# Antibody Fv variants against a bacterial eL8/eL30/eS12/Gadd45 domain protein

Target, a bacterial ribosomal protein eL8/eL30/eS12/Gadd45 domain-containing protein: MSREQLRLLGLARRAGAVVVGTEAVRRSLRRGELGVVVLAGDCSRRVEEKVGRLARYRGVPTIVGPEAAELGRILGKGPVGSAGVKRGELARGILQSRSLDFSSTSVEER

Starting Fv: VH: QITLKESGPTLVKPTQTLTLTCTFSGFVMTLPGIWISWIRQPPGKALEWLALINGADKQFNNPSLKSRLTVTKDTSKNQVVLTMTNMDPVDTATYYCARLESNSGFGYWGQGTLVTVSS VL: DIQMTQSPSSLSTSVGDRVTITCRASQGIKNVLAWYQQKPGKAPKLLIYEASYLQSGVASRFSGSGSGTDFTFTISSLQPEDVATYFCQQAAGYTITFGQGTKLEIK

Here is the predicted structure of the unmutated complex.
Amino acid sequence: MSREQLRLLGLARRAGAVVVGTEAVRRSLRRGELGVVVLAGDCSRRVEEKVGRLARYRGVPTIVGPEAAELGRILGKGPVGSAGVKRGELARGILQSRSLDFSSTSVEER
Amino acid sequence: QITLKESGPTLVKPTQTLTLTCTFSGFVMTLPGIWISWIRQPPGKALEWLALINGADKQFNNPSLKSRLTVTKDTSKNQVVLTMTNMDPVDTATYYCARLESNSGFGYWGQGTLVTVSS
Amino acid sequence: DIQMTQSPSSLSTSVGDRVTITCRASQGIKNVLAWYQQKPGKAPKLLIYEASYLQSGVASRFSGSGSGTDFTFTISSLQPEDVATYFCQQAAGYTITFGQGTKLEIK
């Protein structure tokens, strides 16, 4: 995640718009409540499979964040493997702040 | 702890094909947000980007080398493989694999492997 | 194809001095620029990302500024462990280009 995306994530946390932890994120995904999912840069294969697959199935974009320890610090918690931002302006802001060069799903192979 | 390590031959003859493997740990490469790059550095010279591949098999190659490069991955083995054809003495370099972060910087690098191309 | 022109190519200065290194892009790259430190026989270490933001775990004496085409890297007070080669990198336009490097030495 870029610095701006991390700033917006912090704002979303303070606004009560962040869901933290694998089971809570999966529950919110099944309810259609999330606009974006954040996975730690060192998340386990199990977390990626349980959260990443469900997010893809639900059409919710997934962003790779910092390592679990730093992601947790930003969210005011211990280490965090996965988090979700509720649908709304902050989730859209996070998605609009991503780099266009290499993190975009529309980027073509050369 | 995130780590990357390059492995493969250290000596290659001109015209031969180089195959290098990047083995990584501490993360998984199943997400489109995870990008691994091959980067080389000739002795005493600037770094040169070779190729980039993500968890969704999107790839970008350096246009000046595109015809010589193939990059593949095996996510079950945590590996990314570079194949570079028609090696020449000017291709002598230290070859790195590195993870590109979403901030467009390379936050994690392997130690590099020196590949010498000579007769 | 975006070229990165870095200056100076080498620099020799004293412990405690302020060090300034510049990078110029051949076309606008917004803030999509990183700075690296590389010691002999070692892989590069990311210091600065997005032109001006300090990578986690990097000393606060390192800083960066600029946008568009002109970028500056600064060491506020040179330390003995800062002897290395420093270089910039851009990632705009679906290509990645590195500067030629600045070899920093202590008198």
């Amino acid at each position: 995640m870029s610095r701006e995306q991390l700033r917006l994530l912090g704002l979303a946390r303070r606004a009560g718009a962040v869901v933290v932890g694998t089971e809570a994120v999966r529950r919110s995904l099944r309810r259609g409540e999330l606009g974006v999912v954040v996975l730690a840069g060192d998340c386990s294969r199990r977390v990626e499979e349980k959260v990443g697959r469900l997010a893809r199935y639900r059409g919710v974009p997934t962003i790779v964040g910092p390592e679990a320890a730093e992601l947790g610090r930003i969210l005011g918690k211990g280490p965090v493997g996965s988090a979700g931002v509720k649908r709304g302006e902050l989730a859209r802001g996070i998605l609009q702040s991503r780099s266009l060069d290499f993190s975009s799903t529309s980027v073509e192979e050369r | 702890q995130i780590t990357l390590k390059e492995s493969g031959p250290t000596l290659v003859k001109p015209t031969q094909t180089l195959t290098l493997t990047c083995t990584f740990s501490g993360f998984v490469m199943t997400l489109p947000g995870i990008w691994i790059s091959w980067i080389r550095q000739p002795p005493g010279k600037a770094l040169e980007w070779l190729a980039l591949i993500n968890g969704a098999d999107k790839q970008f190659n350096n246009p000046s080398l595109k015809s010589r490069l193939t990059v593949t991955k095996d996510t079950s083995k945590n590996q990314v493989v570079l194949t570079m054809t028609n090696m020449d003495p000017v291709d002598t370099a230290t070859y790195y694999c590195a993870r590109l972060e979403s901030n467009s910087g390379f936050g994690y690098w392997g130690q590099g492997t020196l590949v010498t191309v000579s007769s | 194809d975006i070229q990165m022109t870095q200056s100076p190519s080498s620099l020799s200065t004293s412990v405690g001095d302020r060090v300034t290194i510049t990078c110029r892009a051949s076309q606008g790259i917004k803030n999509v620029l990183a700075w690296y430190q590389q010691k002999p026989g070692k892989a590069p270490k990311l210091l600065i990302y997005e032109a001006s933001y300090l990578q986690s775990g990097v000393a606060s004496r390192f800083s960066g500024s600029g946008s568009g085409t002109d970028f500056t890297f600064t060491i506020s007070s040179l330390q003995p462990e800062d002897v290395a080669t420093y270089f910039c990198q851009q990632a705009a336009g679906y290509t990645i280009t590195f500067g030629q490097g600045t070899k920093l030495e202590i008198k």

Binder residues are marked heavy or light, and numbering is sequential along each chain rather than by an antibody scheme. All structures and binding outcomes here are predictions from modeled interfaces, not measurements.

In the starting model, CDR-H1 lay against target strand residues Leu39 and Val64 and helix residues Arg45 and Glu48. Hydrophobic side chains from both binder chains gathered around target Phe102, in a loop. CDR-H3 and CDR-L2 met the target's N-terminus, and CDR-H3 also hydrogen-bonded to target Gly41 and Glu67. Each mutant was built on and compared with the working design, the best at that point.

## Heavy Leu31Trp

Relative to the starting design, heavy Leu31Trp made the predicted interaction much weaker. The CDR-H1 leucine had packed against target Leu39, Glu48 and Val64, whereas the mutant could not be placed reliably. An indole was probably too bulky for this patch.

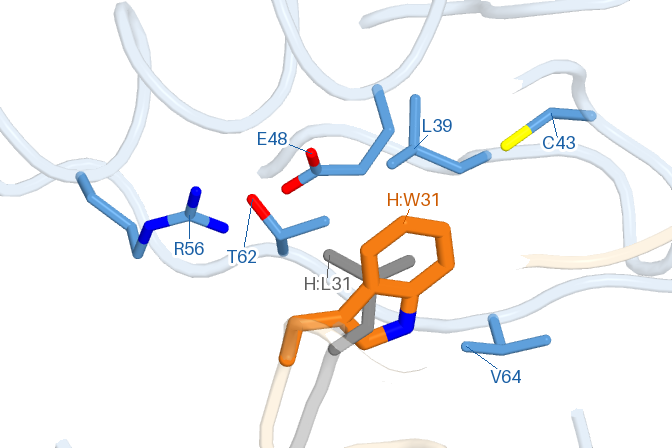
Heavy Leu31Trp, with the old side chain gray, the new one orange, and target residues including Leu39, Glu48 and Val64 blue. These views use one predicted model apiece and draw its polar contacts as dashes; only those that persist from model to model count as bonds in the text.

## Light Tyr94Lys

The modeled interface after light Tyr94Lys was plausibly as stable as before. The CDR-L3 tyrosine had grazed target Phe102 and Val107, and lysine grazed only Phe102, which suggested a peripheral position. Heavy Leu100 also lost its packing against target Phe102. The change was not kept.

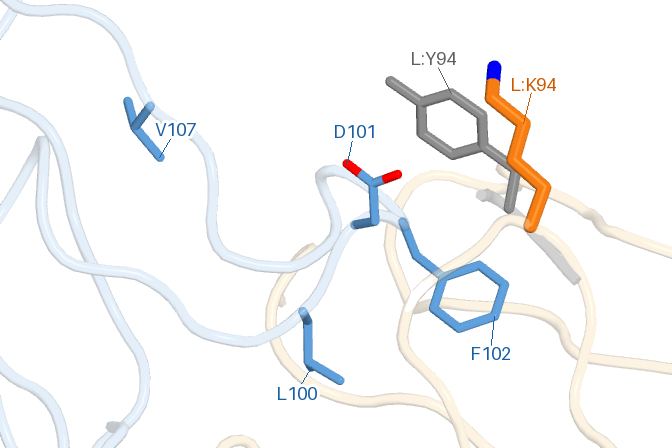
Light Tyr94Lys with target Asp101, Phe102 and Val107.

## Heavy Leu31His

The heavy Leu31His mutant was predicted to bind about as strongly as the working design. Histidine kept target Glu48 and Val64, gave up Leu39, and both packed against and hydrogen-bonded to Thr62. Smaller than tryptophan, it apparently fitted and traded a hydrophobic contact for a polar one. Leucine stayed.

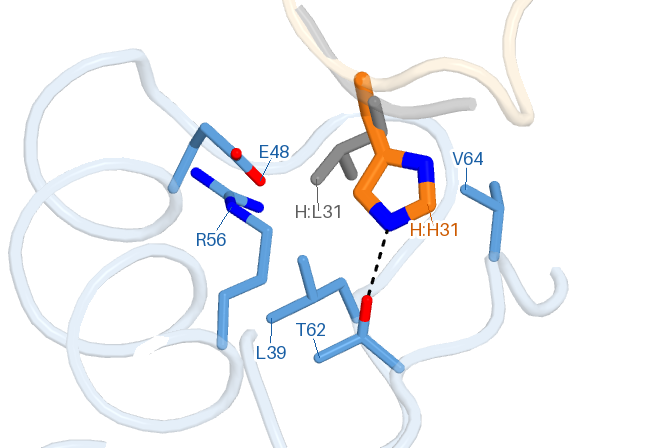
Heavy Leu31His with target Leu39, Glu48, Thr62 and Val64.

## Heavy Leu52Phe/Ser102Tyr and light Tyr53Gln

In the prediction, the mutant with heavy Leu52Phe/Ser102Tyr and light Tyr53Gln seemed to bind far less strongly than the working design. Heavy Leu52 had contacted target Phe102, heavy Ser102 target Met1, and light Tyr53 target Arg3. No dependable complex emerged afterward. The new aromatic rings may have crowded the interface, but the three effects could not be separated.

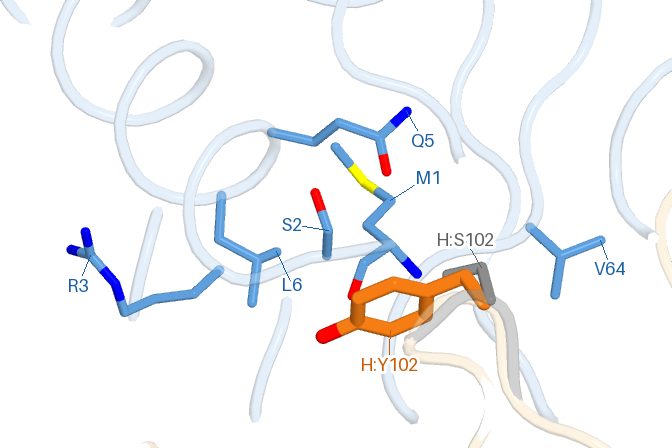
Heavy Ser102Tyr laid onto the earlier design's pose, with target Met1, Ser2, Arg3 and Gln5.

## Light Glu50Met

Predicted binding under light Glu50Met was severely impaired. The CDR-L2 glutamate had rested against target Ser2, and with methionine the binding geometry became uncertain. A carboxylate probably suited the polar, positively charged N-terminal segment better than a hydrophobic side chain did.

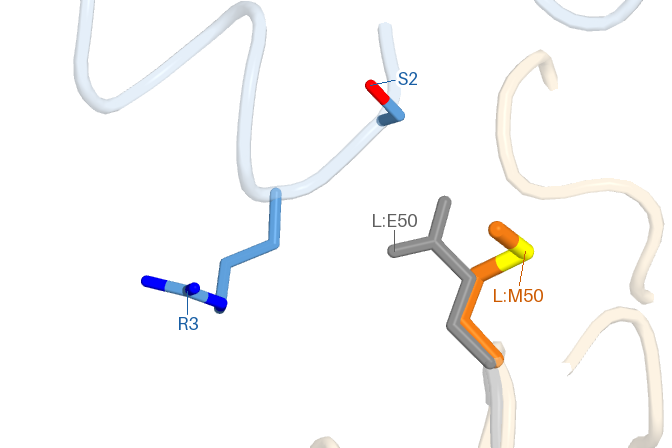
Light Glu50Met laid onto the earlier design's pose, with target Ser2 and Arg3.

## Heavy Ser102Gly

Relative to the working design, heavy Ser102Gly made the predicted interaction stronger. The CDR-H3 serine had packed against target Met1 and hydrogen-bonded to its backbone. Glycine only brushed target Met1, Ser2, Ser99 and Leu100, and heavy Leu100 came off target Phe102. These contacts did not explain the gain, although glycine may have allowed a less strained loop. This mutant became the working design.

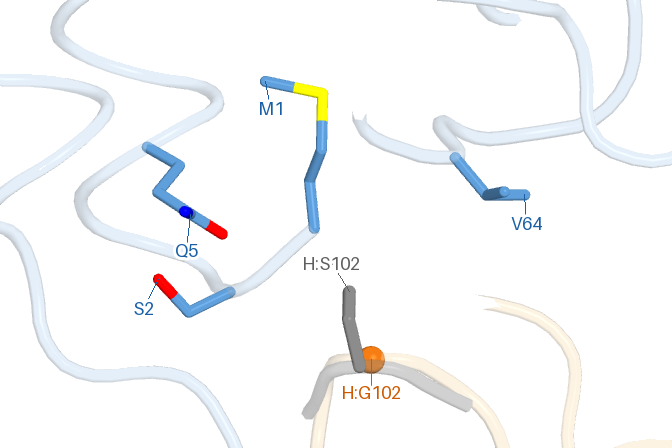
Heavy Ser102Gly with target Met1, Ser2, Gln5 and Val64.

## Heavy Asn103Ser

After heavy Asn103Ser, the computed interface was plausibly no more or less stable. The shorter CDR-H3 side chain lost a faint contact with target Met1, while heavy Tyr108 gained packing against target Glu67. Asparagine seemed to contribute little, but it remained in place.

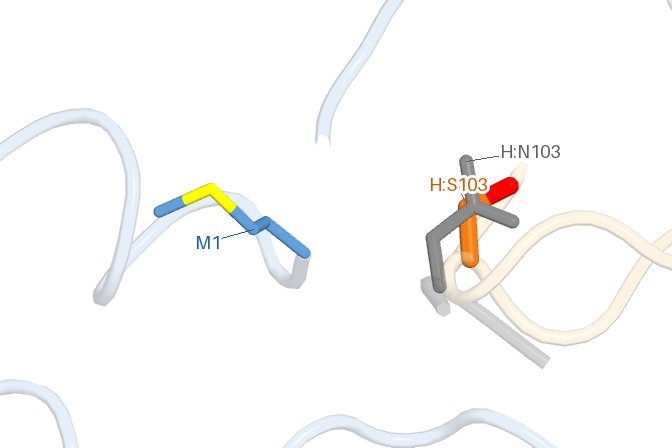
Heavy Asn103Ser with target Met1.

## Light Tyr49Glu

The light Tyr49Glu mutant was predicted to bind far more strongly than the working design. This framework tyrosine had only skimmed target Arg3, and glutamate made no persistent contact. Elsewhere, heavy Tyr108 gained packing against target Glu67. Direct contacts hardly accounted for so large an effect, but longer-range attraction between the new negative charge and target Arg3 may have contributed. The change was carried forward.

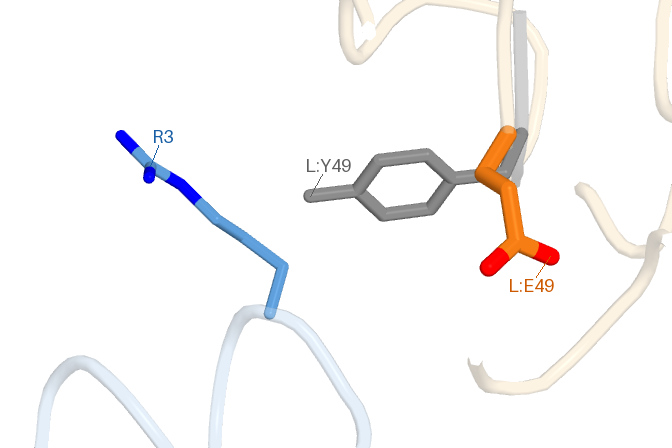
Light Tyr49Glu with target Arg3.

## Heavy Trp35Leu/Gln59Lys and light Ile96Val

As modeled, the mutant with heavy Trp35Leu/Gln59Lys and light Ile96Val seemed to bind more strongly than the working design. Heavy Leu35 in CDR-H1 kept the tryptophan's contact with target Phe102, and light Val96 in CDR-L3 packed against that ring, which isoleucine had no longer touched steadily. In CDR-H2, heavy Lys59 replaced an unengaged glutamine, meeting target Glu109 and forming a backbone-to-backbone hydrogen bond with target Arg110.

Heavy Leu31 shifted from target Glu48 to Thr62, heavy Pro32 reached target Ser103, and heavy Asn54 hydrogen-bonded to the target Phe102 backbone, while light Tyr94 left target Thr105. Smaller side chains may have let the target loop settle better, though no single change could be credited. All three were kept.

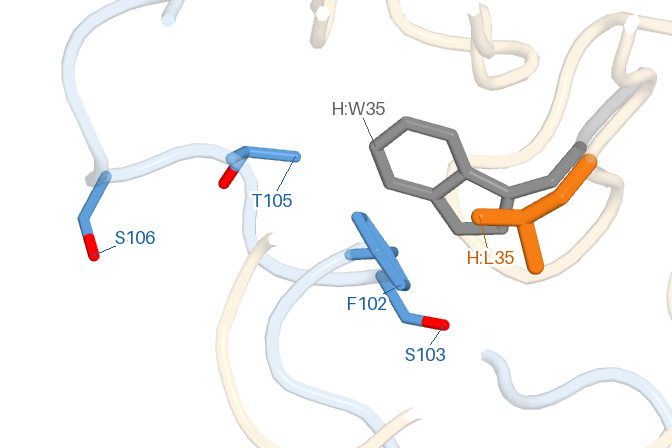
Heavy Trp35Leu with target Phe102, Ser103, Thr105 and Ser106.

## Light Val32Asn

Computed binding under light Val32Asn was impaired. The CDR-L1 valine had lightly touched target Leu100, whereas asparagine found no steady partner. Light Glu50 also lost its packing against target Arg3. These losses apparently outweighed any relief from light Lys30 no longer lying near the like-charged target Arg98.

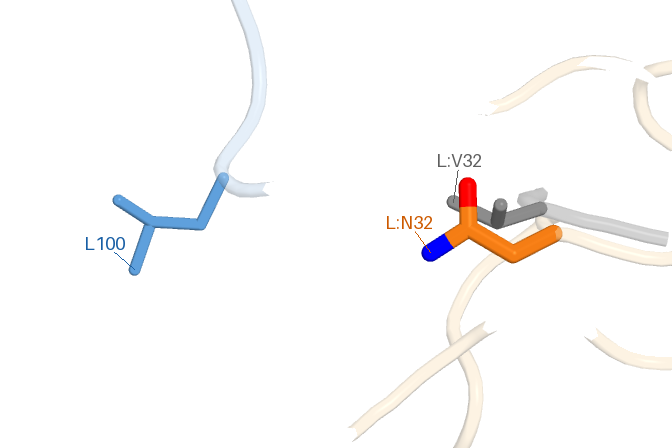
Light Val32Asn with target Leu100.

## Heavy Phe60Glu/Gly102Glu/Asn103Phe

Compared with the working design, heavy Phe60Glu/Gly102Glu/Asn103Phe made the predicted interaction much weaker. Heavy Phe60 in CDR-H2 had packed against target Phe102, and both CDR-H3 residues had grazed target Met1 and Leu100. The mutant had no well-defined placement. Charge beside the target's aromatic ring and added bulk in CDR-H3 were both plausible causes.

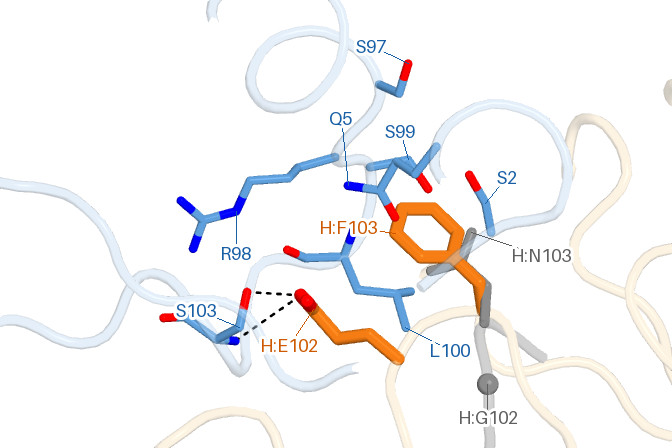
Heavy Gly102Glu/Asn103Phe with target Ser2, Gln5, Arg98, Ser99 and Leu100.

## Heavy Ile34Val/Arg99Ala/Ser104Thr

The modeled interface after heavy Ile34Val/Arg99Ala/Ser104Thr was plausibly far less stable. Heavy Ile34 had packed against target Val64, heavy Arg99 had hydrogen-bonded to the target Gly41 backbone, and heavy Ser104 had made no lasting contact. The new complex was too uncertain to interpret. Alanine could not supply arginine's side-chain hydrogen bonds, but the other changes may also have mattered.

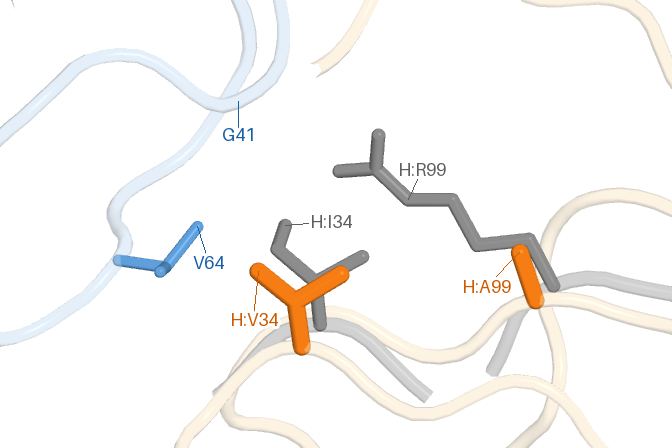
Heavy Ile34Val/Arg99Ala with target Gly41 and Val64.

## Heavy Val28Ser and light Tyr53Asp

The mutant with heavy Val28Ser and light Tyr53Asp was predicted to bind far less strongly than the working design. In CDR-H1, serine kept valine's contact with target Arg45 but lost Glu48. In CDR-L2, aspartate still touched target Arg3 but lacked tyrosine's hydrogen bond, and light Glu50 lost that arginine. Heavy Leu31 regained target Glu48, and light Lys30 moved clear of target Arg98, without making up the difference. Either replacement may have offered too little packing surface.

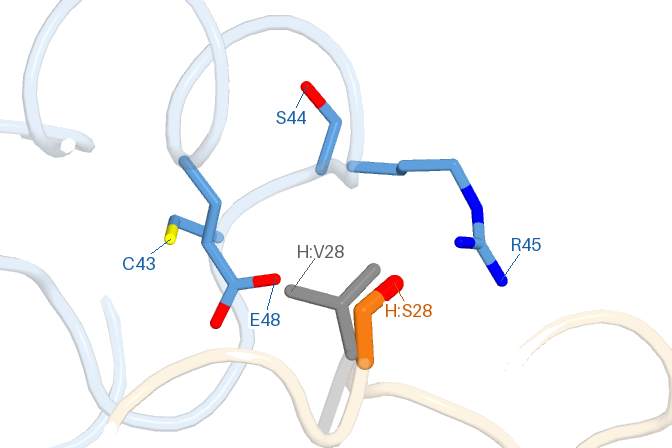
Heavy Val28Ser with target Ser44, Arg45 and Glu48.

## Light Gly93Asn

The light Gly93Asn mutant seemed, by prediction, to bind less strongly than the working design. The CDR-L3 glycine had skimmed target Asp101 and Phe102. Asparagine made a backbone hydrogen bond to target Asp101, and light Lys30 no longer sat near target Arg98. Both looked favorable, so the contacts left the result unexplained; the loop may have needed glycine's flexibility.

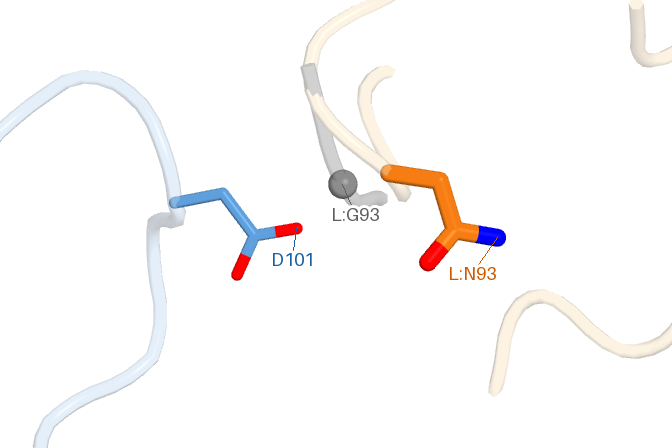
Light Gly93Asn with target Asp101.

## Heavy Pro32Ala/Ser104Gly

Predicted binding under heavy Pro32Ala/Ser104Gly was improved. In CDR-H1, alanine retained proline's contact with target Ser103 but not Thr105. In CDR-H3, glycine brushed target Leu100, where serine had had no steady partner. Heavy Leu31 regained target Glu48, and heavy Asn54 added a hydrogen bond to the target Ser104 backbone. Extra backbone freedom in either loop may have helped neighboring residues settle. Both changes entered the working design.

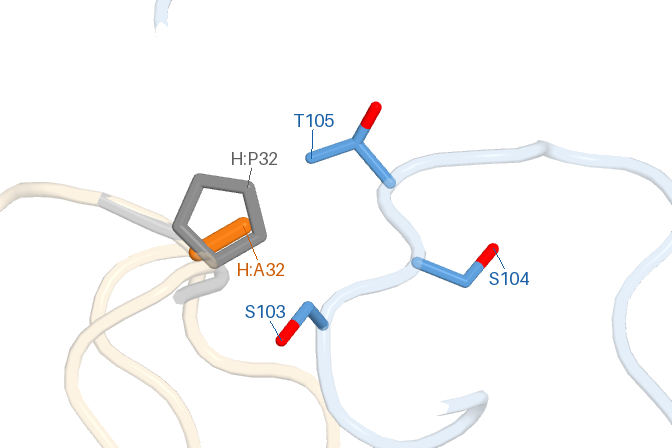
Heavy Pro32Ala with target Ser103, Ser104 and Thr105.

## Heavy Phe27His

Relative to the working design, heavy Phe27His made the computed interaction weaker. Both rings lightly touched target Gly41 and Asp42, and histidine also grazed Cys43. However, heavy Leu31 lost target Thr62, and heavy Tyr108 lost its packing against target Glu67. The more hydrophobic phenylalanine may have supported the shape of CDR-H1 and its surroundings.

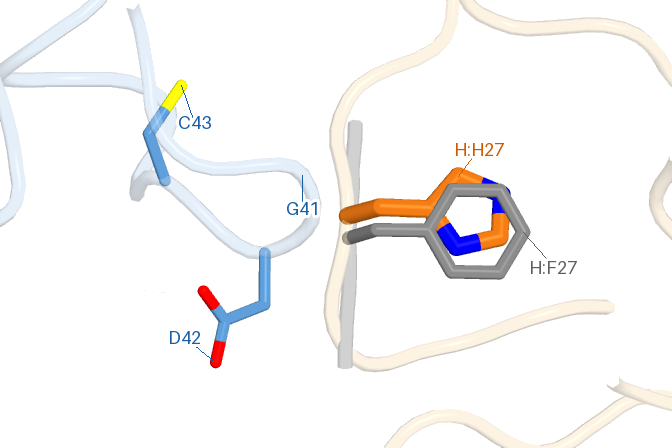
Heavy Phe27His with target Gly41, Asp42 and Cys43.

## Heavy Thr30Val and light Lys30Ser/Tyr94Lys

After heavy Thr30Val and light Lys30Ser/Tyr94Lys, the modeled interface was plausibly as stable as before. Heavy Val30 replaced a hydrogen bond to target Glu48 with packing. Light Ser30 grazed target Arg98, where lysine had by then had no steady contact. Light Lys94 exchanged tyrosine's packing against target Asp101 for faint contacts with Asp101 and Phe102. Heavy Leu31 lost target Glu48, and heavy Trp49 lost target Phe102. The effects may have been small or offsetting, and the changes were not kept.

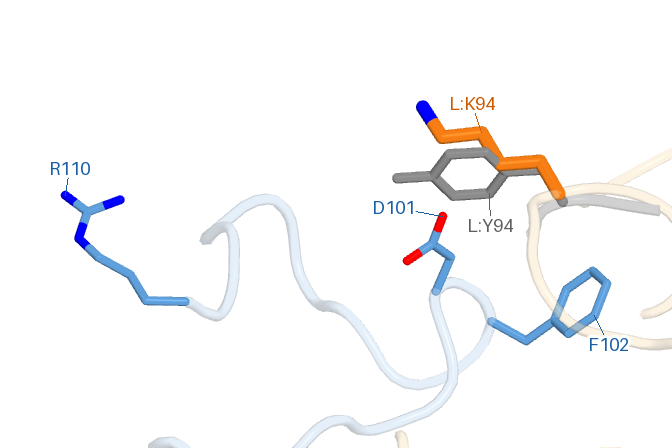
Light Tyr94Lys with target Asp101, Phe102 and Arg110.

## Heavy Pro32Ala/Trp35Leu/Gln59Lys/Ser102Gly/Ser104Gly and light Tyr49Glu/Ile96Val

The best design overall carried these seven changes: VH: QITLKESGPTLVKPTQTLTLTCTFSGFVMTLAGILISWIRQPPGKALEWLALINGADKKFNNPSLKSRLTVTKDTSKNQVVLTMTNMDPVDTATYYCARLEGNGGFGYWGQGTLVTVSS VL: DIQMTQSPSSLSTSVGDRVTITCRASQGIKNVLAWYQQKPGKAPKLLIEEASYLQSGVASRFSGSGSGTDFTFTISSLQPEDVATYFCQQAAGYTVTFGQGTKLEIK

It was predicted to bind far more strongly than the start, and its interface was modeled with confidence.

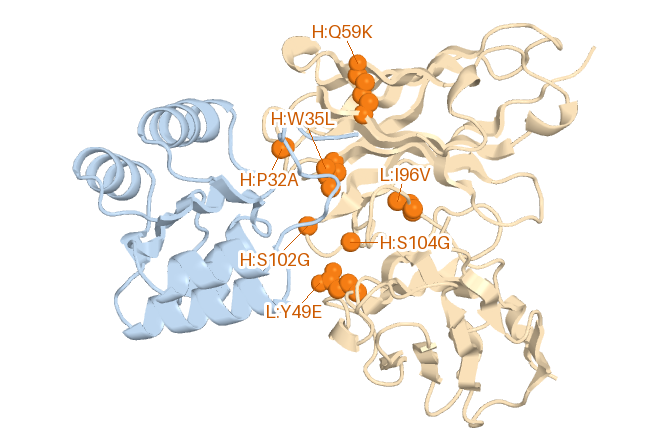
The whole final complex, with the target pale blue, the binder pale orange, and side chains that differ from the start as orange spheres.

## What the predictions favored

The predictions favored a hydrophobic pocket for target Phe102, built from heavy Leu35, Trp49, Leu52, Phe60 and Leu100 and light Val96, with heavy Asn54 hydrogen-bonding to the target loop's backbone. On the target's strands and adjoining helix, they favored medium-sized aliphatic residues at heavy 28, 31 and 34, with histidine tolerated at 31. Hydrogen bonds ran from heavy Thr30, Arg99 and Tyr108 to target Glu48, Gly41 and Glu67, respectively.

Near target Arg3, the preferred combination was glutamate at light 49 and 50 with tyrosine at light 53. Glycine was favored at heavy 102 and light 93, as was the pair of heavy Ala32 and Gly104.

The predictions argued against tryptophan at heavy 31, methionine at light 50, and more polar replacements for heavy Phe27 or light Val32, even though those two scarcely touched the target. Bulk at heavy 102, charge at heavy 60 and loss of heavy Arg99 also looked risky, but each was tested only alongside other changes.